# An antibody Fv against a Kazal-like domain

The starting design is an antibody Fv set against the loops and a neighbouring helix of a Kazal-like domain-containing protein from Anas. All structures and binding effects here are computed, not measured.

Target sequence: EPDGAADQGTEANCGNYDLRKGCTKIFDPICGTDDVLYSNECLLCSQNLQRHTNVRIKYRGKCQNPSPRSNPAQN

Starting design: VH: QVQLVQSGAEVKKPGASVKVSCKVSGYTSDKYIRHWVRQAPGKGLEWMGGFFKYIDEIIYAQKFQGRVTMTEDTSTDTAYMELSSLRSEDTAVYYCATEDLGENSDSGFAPWGQGTLVTVSS VL: QSVVTQPPSVSAAPGQKVTISCSGSSSNIGIFFVSWYQQLPGTAPKLLIYDNDKRPSGIPDRFSGSKSGTSATLGITGLQTGDEADYYCGTMDFTNFTDVFGGGTKLTVL

Folding the sequences together gives this model.
């Protein structure tokens, strides 16, 4: 059967991070549903908080077809 | 416990390359970054790049992209930084430093090597 | 030119307190932990503070750090003449996923 709702990615587990203190620089890449590379899950969470967005995890790893807004240092 | 011992001072002509070594001894976790930082005389610290050991990735500062190569030889526990197409403004002390991101380690750049003076002159 | 700024110099008398600021943005200090380094003349930098406010073993508690928003502060109490040095803050910048240092602050103890 169709898995259409699940096709929109997975909710990041942002409760694991204290975003007021900050994110680590550990590189554990995530491709967001916006096709932007996030260097780790904490960074995706931080950006959602700062920009009031709801980007989800499309898949773990570097983006295969990155957005033009992707961080060039990660490509 | 970790110690970083760098190669000796170098004098180079413009257009040449330099390769600075950084011998590592002692324990680190599996989650470390080997950083290279330079400091021109009378100037501040300038990050050049880092080797993220645990994922075998290297990130170079944009200013040095295309001129710098960072490598590590695990058989000799030695890190290398090579800077090509040298100019007089590359005259600086070059440091290697370790950042240990392991659970029981202090993050931040510690320890640092003693520094290697590279002088670029005609 | 650093994306993270520090005052070029500060001074205070022995025994007094001084603070050194580190000003950044939402792409660096606002996201990442801040560290502080002391560089005595002719020596390699030494880590004073990591993870915003933590001291490595061997660093006395008269050195302290804090972070609020996009700014960080190094505090030094009980100033000694041996504290005369350059002080650098360090963090990461999300724009290129690169480490950055502030421009440095020279502390003079009168």
């Amino acid at each position: 059967e169709p898995d259409g709702a699940a096709d929109q990615g997975t909710e990041a587990n942002c409760g694991n991070y204290d975003l007021r203190k900050g994110c680590t620089k550990i590189f554990d890449p995530i491709c967001g549903t916006d096709d932007v590379l996030y260097s780790n899950e904490c960074l995706l969470c931080s950006q959602n908080l700062q920009r009031h967005t709801n980007v989800r995890i499309k898949y773990r790893g570097k983006c295969q077809n990155p957005s033009p807004r992707s961080n060039p240092a990660q490509n | 416990q970790v110690q970083l011992v760098q190669s000796g001072a170098e004098v180079k002509k413009p257009g040449a390359s330099v390769k600075v070594s950084c011998k590592v001894s002692g324990y680190t976790s599996d989650k470390y970054i080997r950083h290279w930082v330079r400091q021109a005389p009378g100037k501040g610290l300038e990050w050049m790049g880092g080797f993220f050991k645990y994922i075998d990735e290297i990130i170079y500062a944009q200013k040095f992209q295309g001129r710098v190569t960072m490598t590590e030889d695990t058989s000799t526990d030695t890190a290398y930084m090579e800077l090509s197409s040298l100019r007089s403004e590359d005259t600086a002390v070059y440091y290697c430093a370790t950042e240990d991101l392991g659970e029981n380690s202090d993050s931040g750049f510690a320890p640092w090597g003693q520094g290697t003076l590279v002088t670029v002159s005609s | 030119q650093s994306v993270v700024t520090q005052p070029p110099s500060v001074s205070a008398a022995p025994g007094q307190k001084v603070t050194i600021s580190c000003s950044g943005s939402s792409s660096n200090i606002g996201i990442f932990f801040v560290s502080w380094y002391q560089q005595l003349p002719g020596t390699a930098p030494k880590l004073l503070i990591y993870d915003n406010d933590k001291r490595p073993s061997g660093i006395p508690d008269r050195f302290s750090g804090s972070k609020s928003g996009t700014s960080a502060t190094l505090g030094i109490t009980g100033l000694q003449t041996g504290d005369e040095a350059d002080y650098y803050c360090g963090t990461m910048d999300f724009t290129n996923f690169t480490d950055v240092f502030g421009g440095g602050t020279k502390l003079t103890v009168l």

Numbering is sequential along each chain. Binder residues carry the label VH or VL; unlabelled residues belong to the target.

Target Lys25 lies between the antibody chains, forming salt bridges with VH Glu99 and VL Asp99 amid hydrophobic side chains. VH also covers Ile26 and Phe27, while VL follows the loop from Lys21 to Thr24 and reaches Leu43 on the helix. Each trial mutates the best design so far, called the reference, and is compared with it.

## The rim and the surroundings of Lys25

What is the binding verdict on VL p.Ser26Thr + VL p.Thr95Ile? The serine grazes Gln50, and the threonine's backbone hydrogen-bonds to Asn71. No real change is predicted, so the reference stays. Both contacts persist, as is plausible for a glancing touch and a bond that needs no particular side chain.

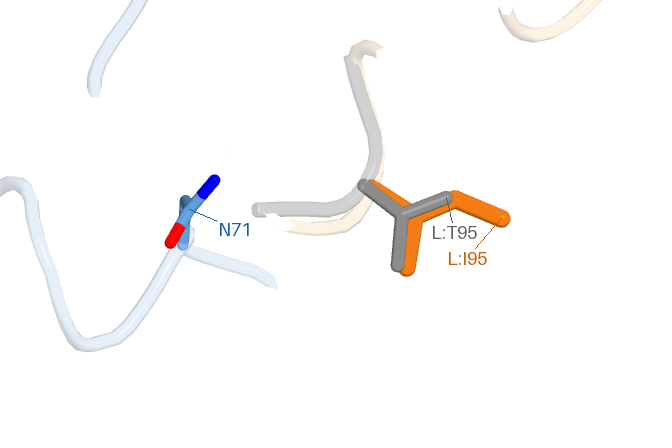
VL p.Thr95Ile beside Asn71, with the old side chain gray, the new one orange and target residues blue. Throughout, dashed lines are the polar contacts of just the one model drawn; the text counts only contacts that most of the models share.

Is VH p.Phe52Gln + VL p.Met92Lys deleterious to binding? The phenylalanine brushes Lys25, and the methionine rests against it. Yes, severely so in the prediction, and the pair is dropped. The variant cannot be placed reliably on the target. A positive charge beside Lys25 may repel it, though the glutamine could also contribute.

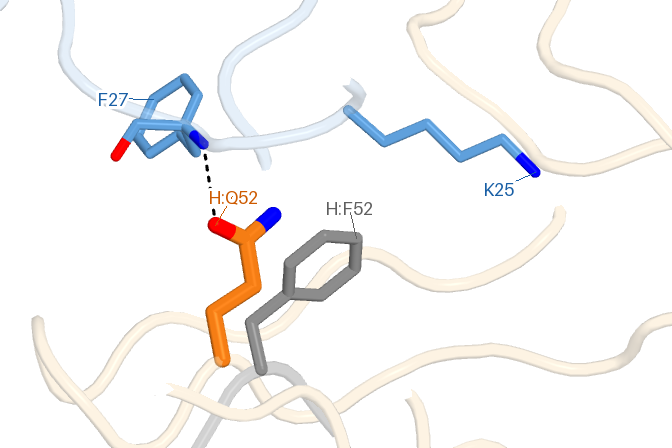
VH p.Phe52Gln with target Lys25 and Phe27.

Is VH p.Ile33Arg + VL p.Ser26Ala a favourable change? The isoleucine lies against Lys25, while the serine only skims Gln50. No, predicted binding is weaker, and the reference stands. With no dependable model of the complex, we can only infer that arginine is a poor replacement for a hydrophobic neighbour of lysine.

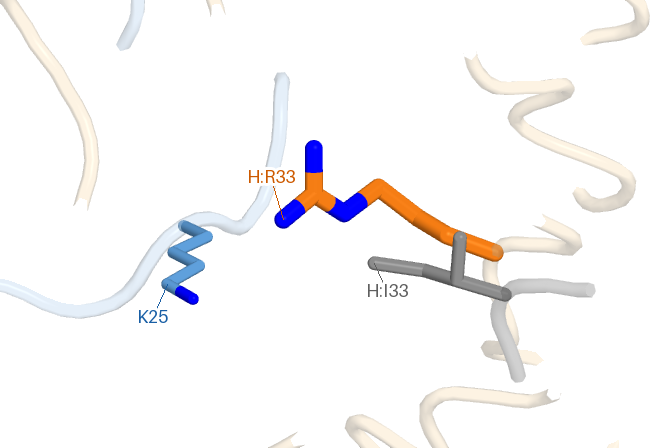
VH p.Ile33Arg with target Lys25.

Does VH p.Leu101Met + VL p.Asn52Asp make a better or a worse binder? The leucine covers Lys25 and Ile26, and the asparagine hydrogen-bonds to the Lys21 backbone. A far worse binder is predicted, and neither mutation is kept. The new contacts are uncertain. Methionine lacks leucine's branched shape and aspartate lacks asparagine's hydrogen-bond donor, so either could be responsible.

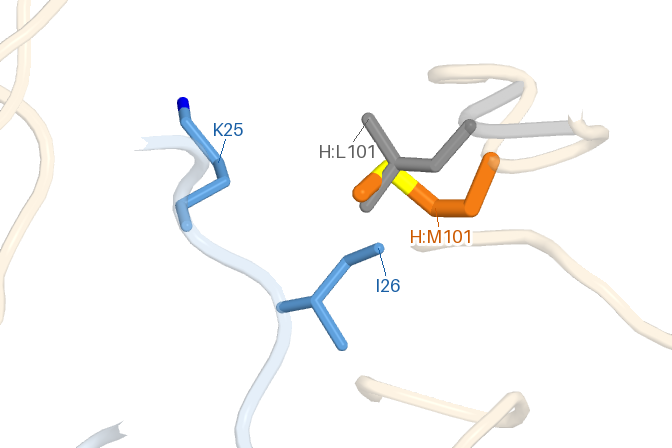
VH p.Leu101Met, laid onto the reference pose, with target Lys25 and Ile26.

## CDR-L1 between the target's loop and helix

Does VL p.Ile31Ala + VL p.Phe32Val weaken or strengthen the grip? The isoleucine touches Cys23 and shares a backbone hydrogen bond with it; the phenylalanine meets Thr24 and Leu43. The predicted grip strengthens greatly, and this becomes the reference.

VL Ala31 keeps the backbone bond, VL Val32 lightly touches Cys23, Lys25 and Leu43, and VL Phe33 gains its own backbone bond to Cys23. Less bulk may let the main chains pair more closely, although neither mutation is tested alone.

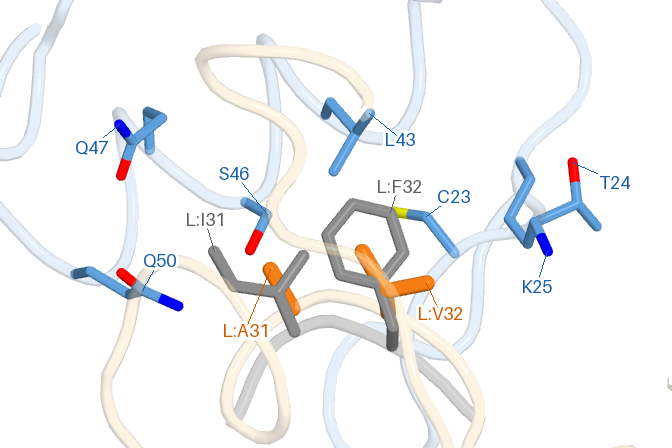
VL p.Ile31Ala + VL p.Phe32Val with target Cys23 to Lys25, Leu43, Ser46, Gln47 and Gln50.

What is the verdict on VH p.Phe52Tyr + VL p.Gly30Arg? In the reference, the phenylalanine has no lasting target contact, and the glycine's backbone hydrogen-bonds to Gln50. The pair is predicted to be beneficial and is carried forward. The tyrosine settles against Phe27 and the arginine against Gln50, while VH Leu101 loses its contact with Lys25. Added packing at both sites may outweigh that loss.

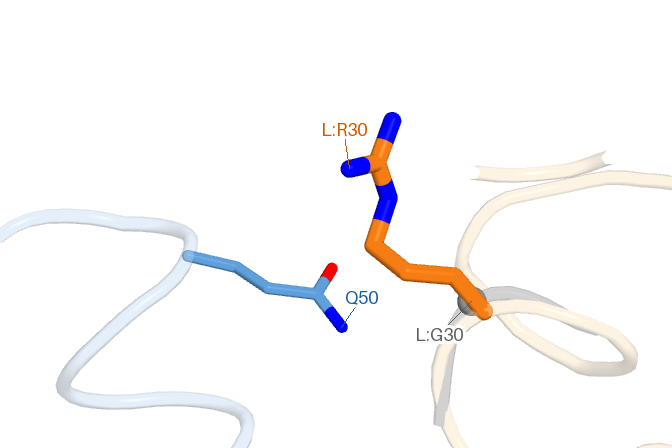
VL p.Gly30Arg with target Gln50.

How does binding fare with VL p.Ala31Leu + VL p.Asn52His? The old residues hydrogen-bond to the backbones of Cys23 and Lys21, respectively. Predicted binding is much weaker, so the reference holds. Both bonds survive, and the leucine adds contact with Ser46 and Gln47. Its bulk may wedge the loop against the helix, or histidine may fit poorly; extra contact need not mean a better fit.

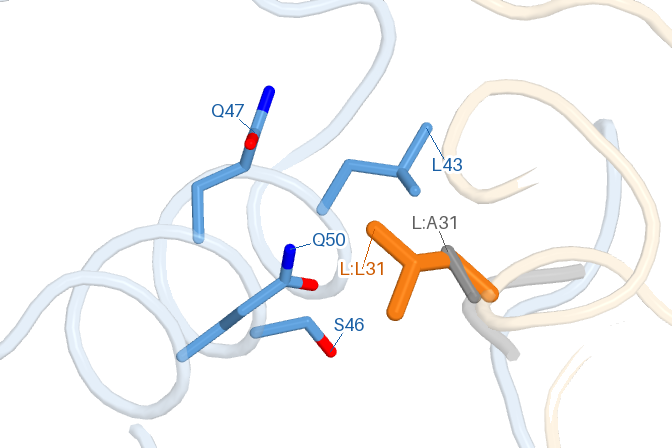
VL p.Ala31Leu with target Leu43, Ser46, Gln47 and Gln50.

Is VL p.Arg30Gly + VL p.Phe33Asn deleterious? The arginine leans on Gln50, while the phenylalanine spans Lys21 to Thr24 and pairs its backbone with Cys23. Yes, it is predicted to be, and it is set aside. Glycine regains its bond to Gln50. Asparagine keeps the backbone pairing but covers only Gly22, and VL Lys54 now lies near Lys21. Reduced coverage and neighbouring positive charges are both plausible costs.

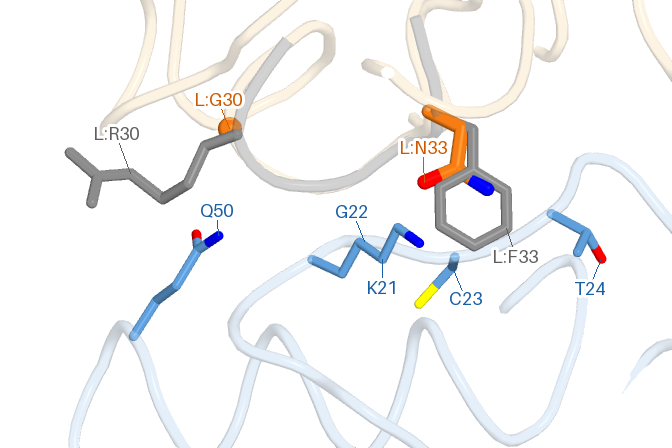
VL p.Arg30Gly + VL p.Phe33Asn with target Lys21 to Thr24 and Gln50.

## CDR-L3 and the VH loops around Phe27

Is VL p.Asn96Tyr + VL p.Phe97Leu favourable for binding? The asparagine just reaches Pro72, and the phenylalanine contacts Phe27, Ser39 and Ala73. The prediction is neutral, leaving the reference in place. Tyrosine finds no stable partner, and leucine retains only Phe27. An aromatic ring therefore seems dispensable at VL 97.

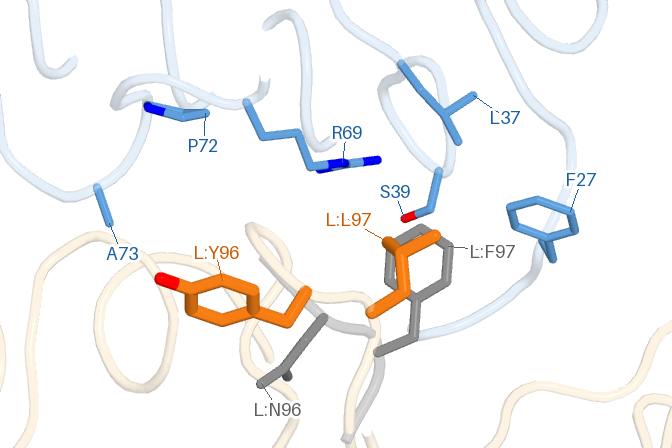
VL p.Asn96Tyr + VL p.Phe97Leu with target Phe27, Leu37, Ser39, Arg69, Pro72 and Ala73.

Is the binder better or worse with VH p.Leu101Phe + VL p.Phe97Tyr? The leucine sits on Ile26, and VL Phe97 on Phe27, Ser39 and Ala73. It is predicted to be worse, and the pair is discarded. VH Phe101 reaches both Lys25 and Ile26, while VL Tyr97 keeps Ser39 and Ala73 but loses Phe27. The hydroxyl may suit this hydrophobic spot poorly, or the new VH ring may crowd Lys25.

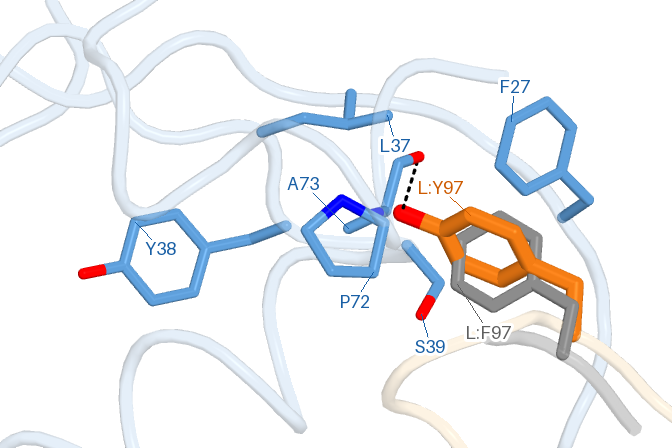
VL p.Phe97Tyr with target Phe27, Leu37 to Ser39, Pro72 and Ala73.

Does VL p.Asn96His + VL p.Phe97Ile loosen or tighten the grip? Again, the asparagine brushes Pro72 and the phenylalanine meets Phe27, Ser39 and Ala73. The modelled grip is essentially unchanged, and the reference remains. Histidine makes no steady contact, isoleucine nestles against Phe27, Leu37 and Ser39, and VH Glu57 gains contact with Phe27. A branched hydrophobic residue again appears sufficient at VL 97.

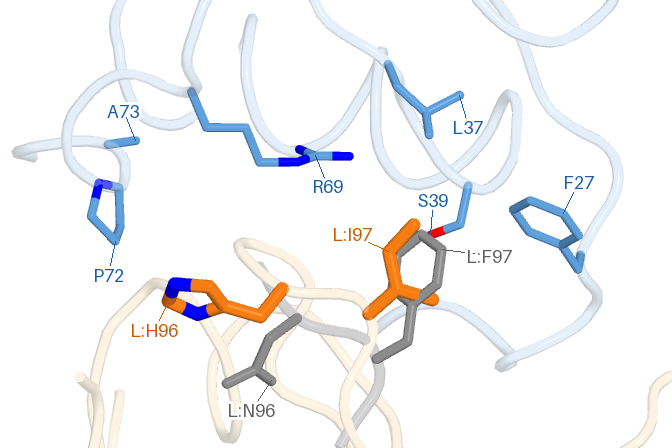
VL p.Asn96His + VL p.Phe97Ile with target Phe27, Leu37, Ser39, Arg69, Pro72 and Ala73.

And the verdict on VH p.Tyr54Val + VH p.Glu99Tyr? The tyrosine hydrogen-bonds to the Phe27 backbone, and the glutamate lies against Lys25 in a salt bridge. The pair is predicted to be highly detrimental and is not kept. Valine has no lasting contact, and VH Tyr99 touches Lys25 without balancing its charge. The lost polar interactions probably explain the drop, though their shares are unknown.

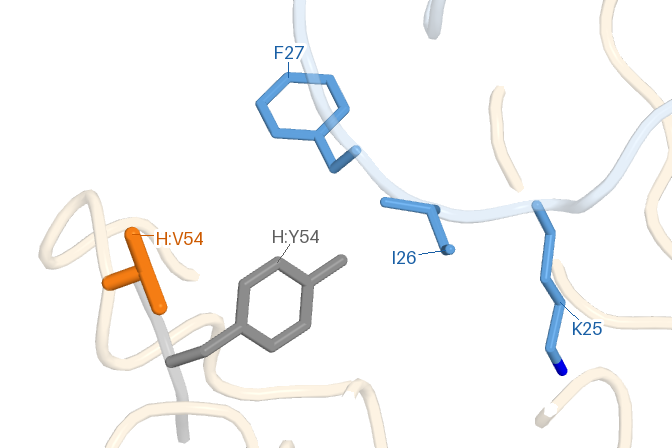
VH p.Tyr54Val with target Lys25, Ile26 and Phe27.

## The VL face along Cys23 and Leu43

What does VL p.Ala31Ile + VL p.Met92Tyr do to binding? The alanine pairs its backbone with Cys23, and the methionine flanks Lys25. Computed binding is much weaker, so the reference stays.

Isoleucine keeps the backbone bond and presses on Cys23, Ser46 and Gln50. Tyrosine touches Lys25 and hydrogen-bonds to Ser39, and VL Arg30 gains a hydrogen bond to Gln50. These added contacts do not explain the loss. Crowding at VL 31 would agree with earlier trials, but the tyrosine may also be costly.

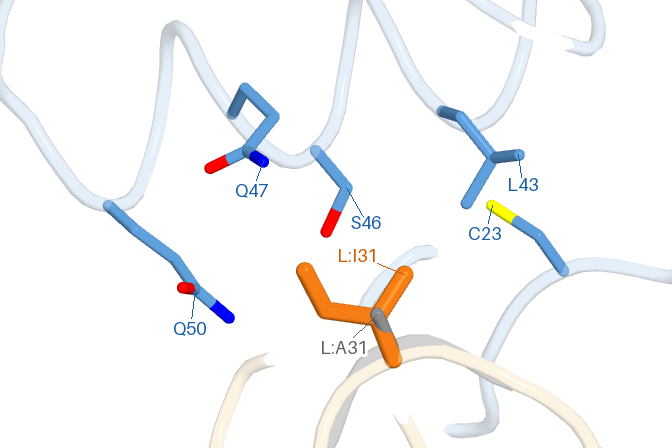
VL p.Ala31Ile with target Cys23, Leu43, Ser46, Gln47 and Gln50.

Is VL p.Val32Phe + VL p.Phe33Leu deleterious to binding? The valine skims Cys23, Lys25 and Leu43, while VL Phe33 covers Lys21 to Thr24. No, it is predicted to be advantageous and becomes the reference.

The restored VL Phe32 rests on Cys23 and Leu43, and leucine preserves both the loop coverage and the backbone bond to Cys23. VH Ile33 gains contact with Lys25, and VL Phe97 with Tyr38. The ring may fill space that valine leaves open, which hints that the earlier gain owes more to VL Ala31.

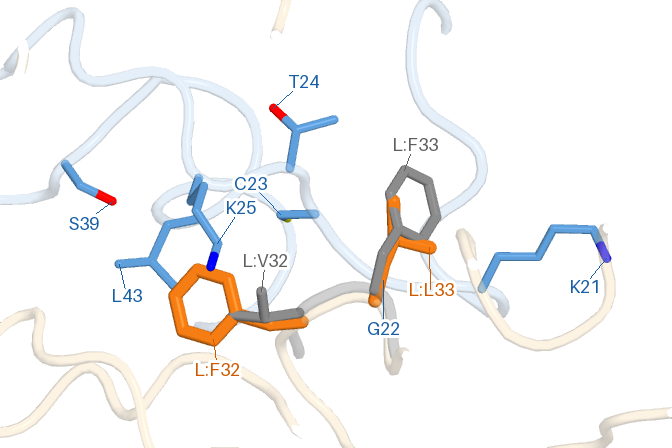
VL p.Val32Phe + VL p.Phe33Leu with target Lys21 to Lys25, Ser39 and Leu43.

Would VL p.Asn52Lys + VL p.Phe94Ser be a favourable change? The asparagine bonds to the Lys21 backbone, and the phenylalanine lies across Leu43 and Gln47. No, the prediction is strongly unfavourable, and the pair is dropped. Lysine touches Lys21 without the hydrogen bond, and serine reaches only Leu43. The missing bond, adjacent like charges and thinner helix coverage could all contribute.

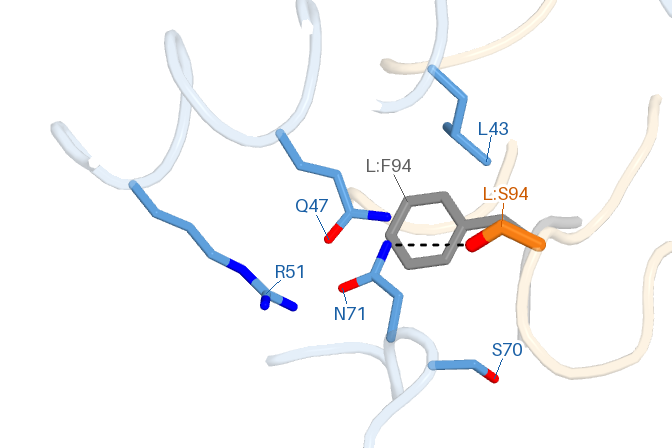
VL p.Phe94Ser with target Leu43, Gln47, Arg51, Ser70 and Asn71.

## The flank of Lys25 and the outer contacts

Does VH p.Glu57Leu + VL p.Met92Phe give a better or a worse binder? The glutamate forms a salt bridge with Lys62, and the methionine borders Lys25. Predicted binding stays comparable, and the reference is retained. Leucine trades the bridge for contact with Phe27, and phenylalanine still borders Lys25. VL Phe32 picks up Thr24, and VL Phe97 picks up Phe27. The bridge may matter little, or the new packing may compensate.

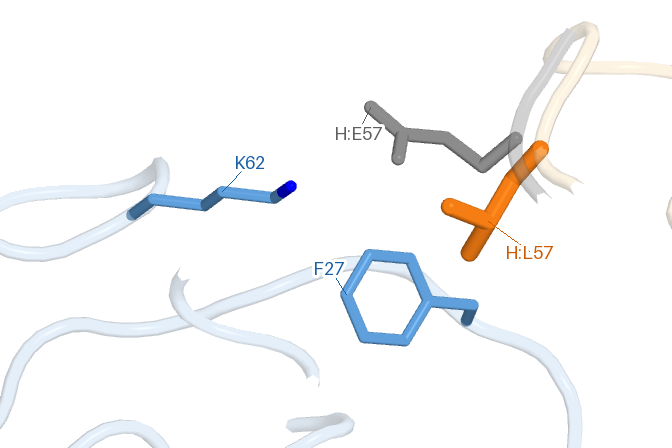
VH p.Glu57Leu with target Phe27 and Lys62.

Does VL p.Met92Phe + VL p.Thr95Ile weaken or strengthen the grip? The methionine touches Lys25, while the threonine now has no steady partner. Neither, by prediction, so the reference stands. Phenylalanine keeps the Lys25 contact, and isoleucine grazes Asn71 and Pro72. VL Phe32 gains Thr24, and VL Phe97 exchanges Tyr38 for Phe27. Phenylalanine seems an adequate nonpolar substitute at VL 92.

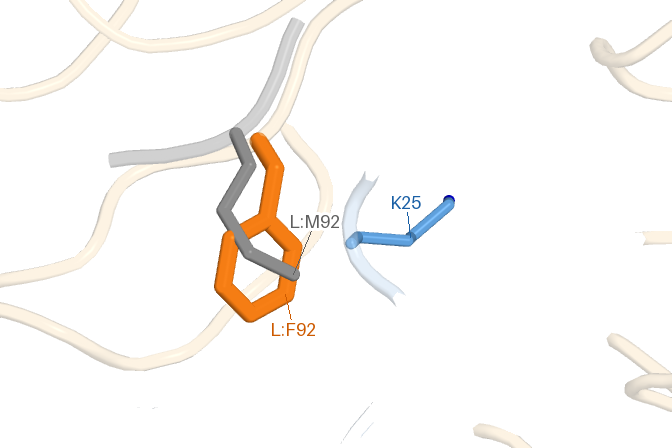
VL p.Met92Phe with target Lys25.

## The whole interface

The best design comes from the VL p.Val32Phe + VL p.Phe33Leu trial. Its net difference from the start is VH p.Phe52Tyr + VL p.Gly30Arg + VL p.Ile31Ala + VL p.Phe33Leu. It is predicted to bind far better than the starting design, with a confidently modelled interface.

Final design: VH: QVQLVQSGAEVKKPGASVKVSCKVSGYTSDKYIRHWVRQAPGKGLEWMGGFYKYIDEIIYAQKFQGRVTMTEDTSTDTAYMELSSLRSEDTAVYYCATEDLGENSDSGFAPWGQGTLVTVSS VL: QSVVTQPPSVSAAPGQKVTISCSGSSSNIRAFLVSWYQQLPGTAPKLLIYDNDKRPSGIPDRFSGSKSGTSATLGITGLQTGDEADYYCGTMDFTNFTDVFGGGTKLTVL

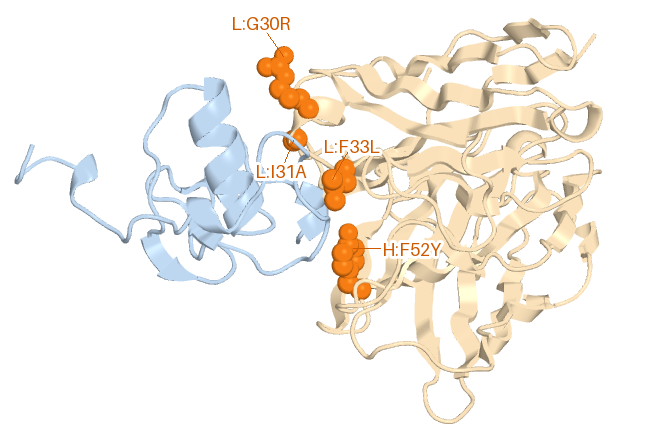
The whole final complex, with the target pale blue, the binder pale orange and side chains that differ from the start as orange spheres.

Because mutations come in pairs, preferences at single positions remain inferences. Around target Lys25, the predictions favour acidic partners at VH 99 and VL 99, with nonpolar walls from VH Ile33 and methionine or phenylalanine at VL 92. Nearby, they favour VH Leu101 on Ile26, and VH Tyr52, VH Tyr54 and VH Ile55 around Phe27.

Along the Cys23 loop, they favour backbone pairing, with a small residue at VL 31, a hydrophobic one at VL 33 and VL Asn52 bonding to the Lys21 backbone. On the helix, the preferred arrangement has phenylalanines at VL 32 and VL 94 over Leu43, and VL Arg30 against Gln50. VL 97 accepts phenylalanine, leucine or isoleucine, while VL 26, VL 95, VL 96 and VH 57 show room for variation.

The predictions argue against new positive charges beside Lys25 or Lys21, bulk at VL 31, small polar replacements at VL 33 or VL 94, and giving up the polar bonds to Lys25 and the target's backbone.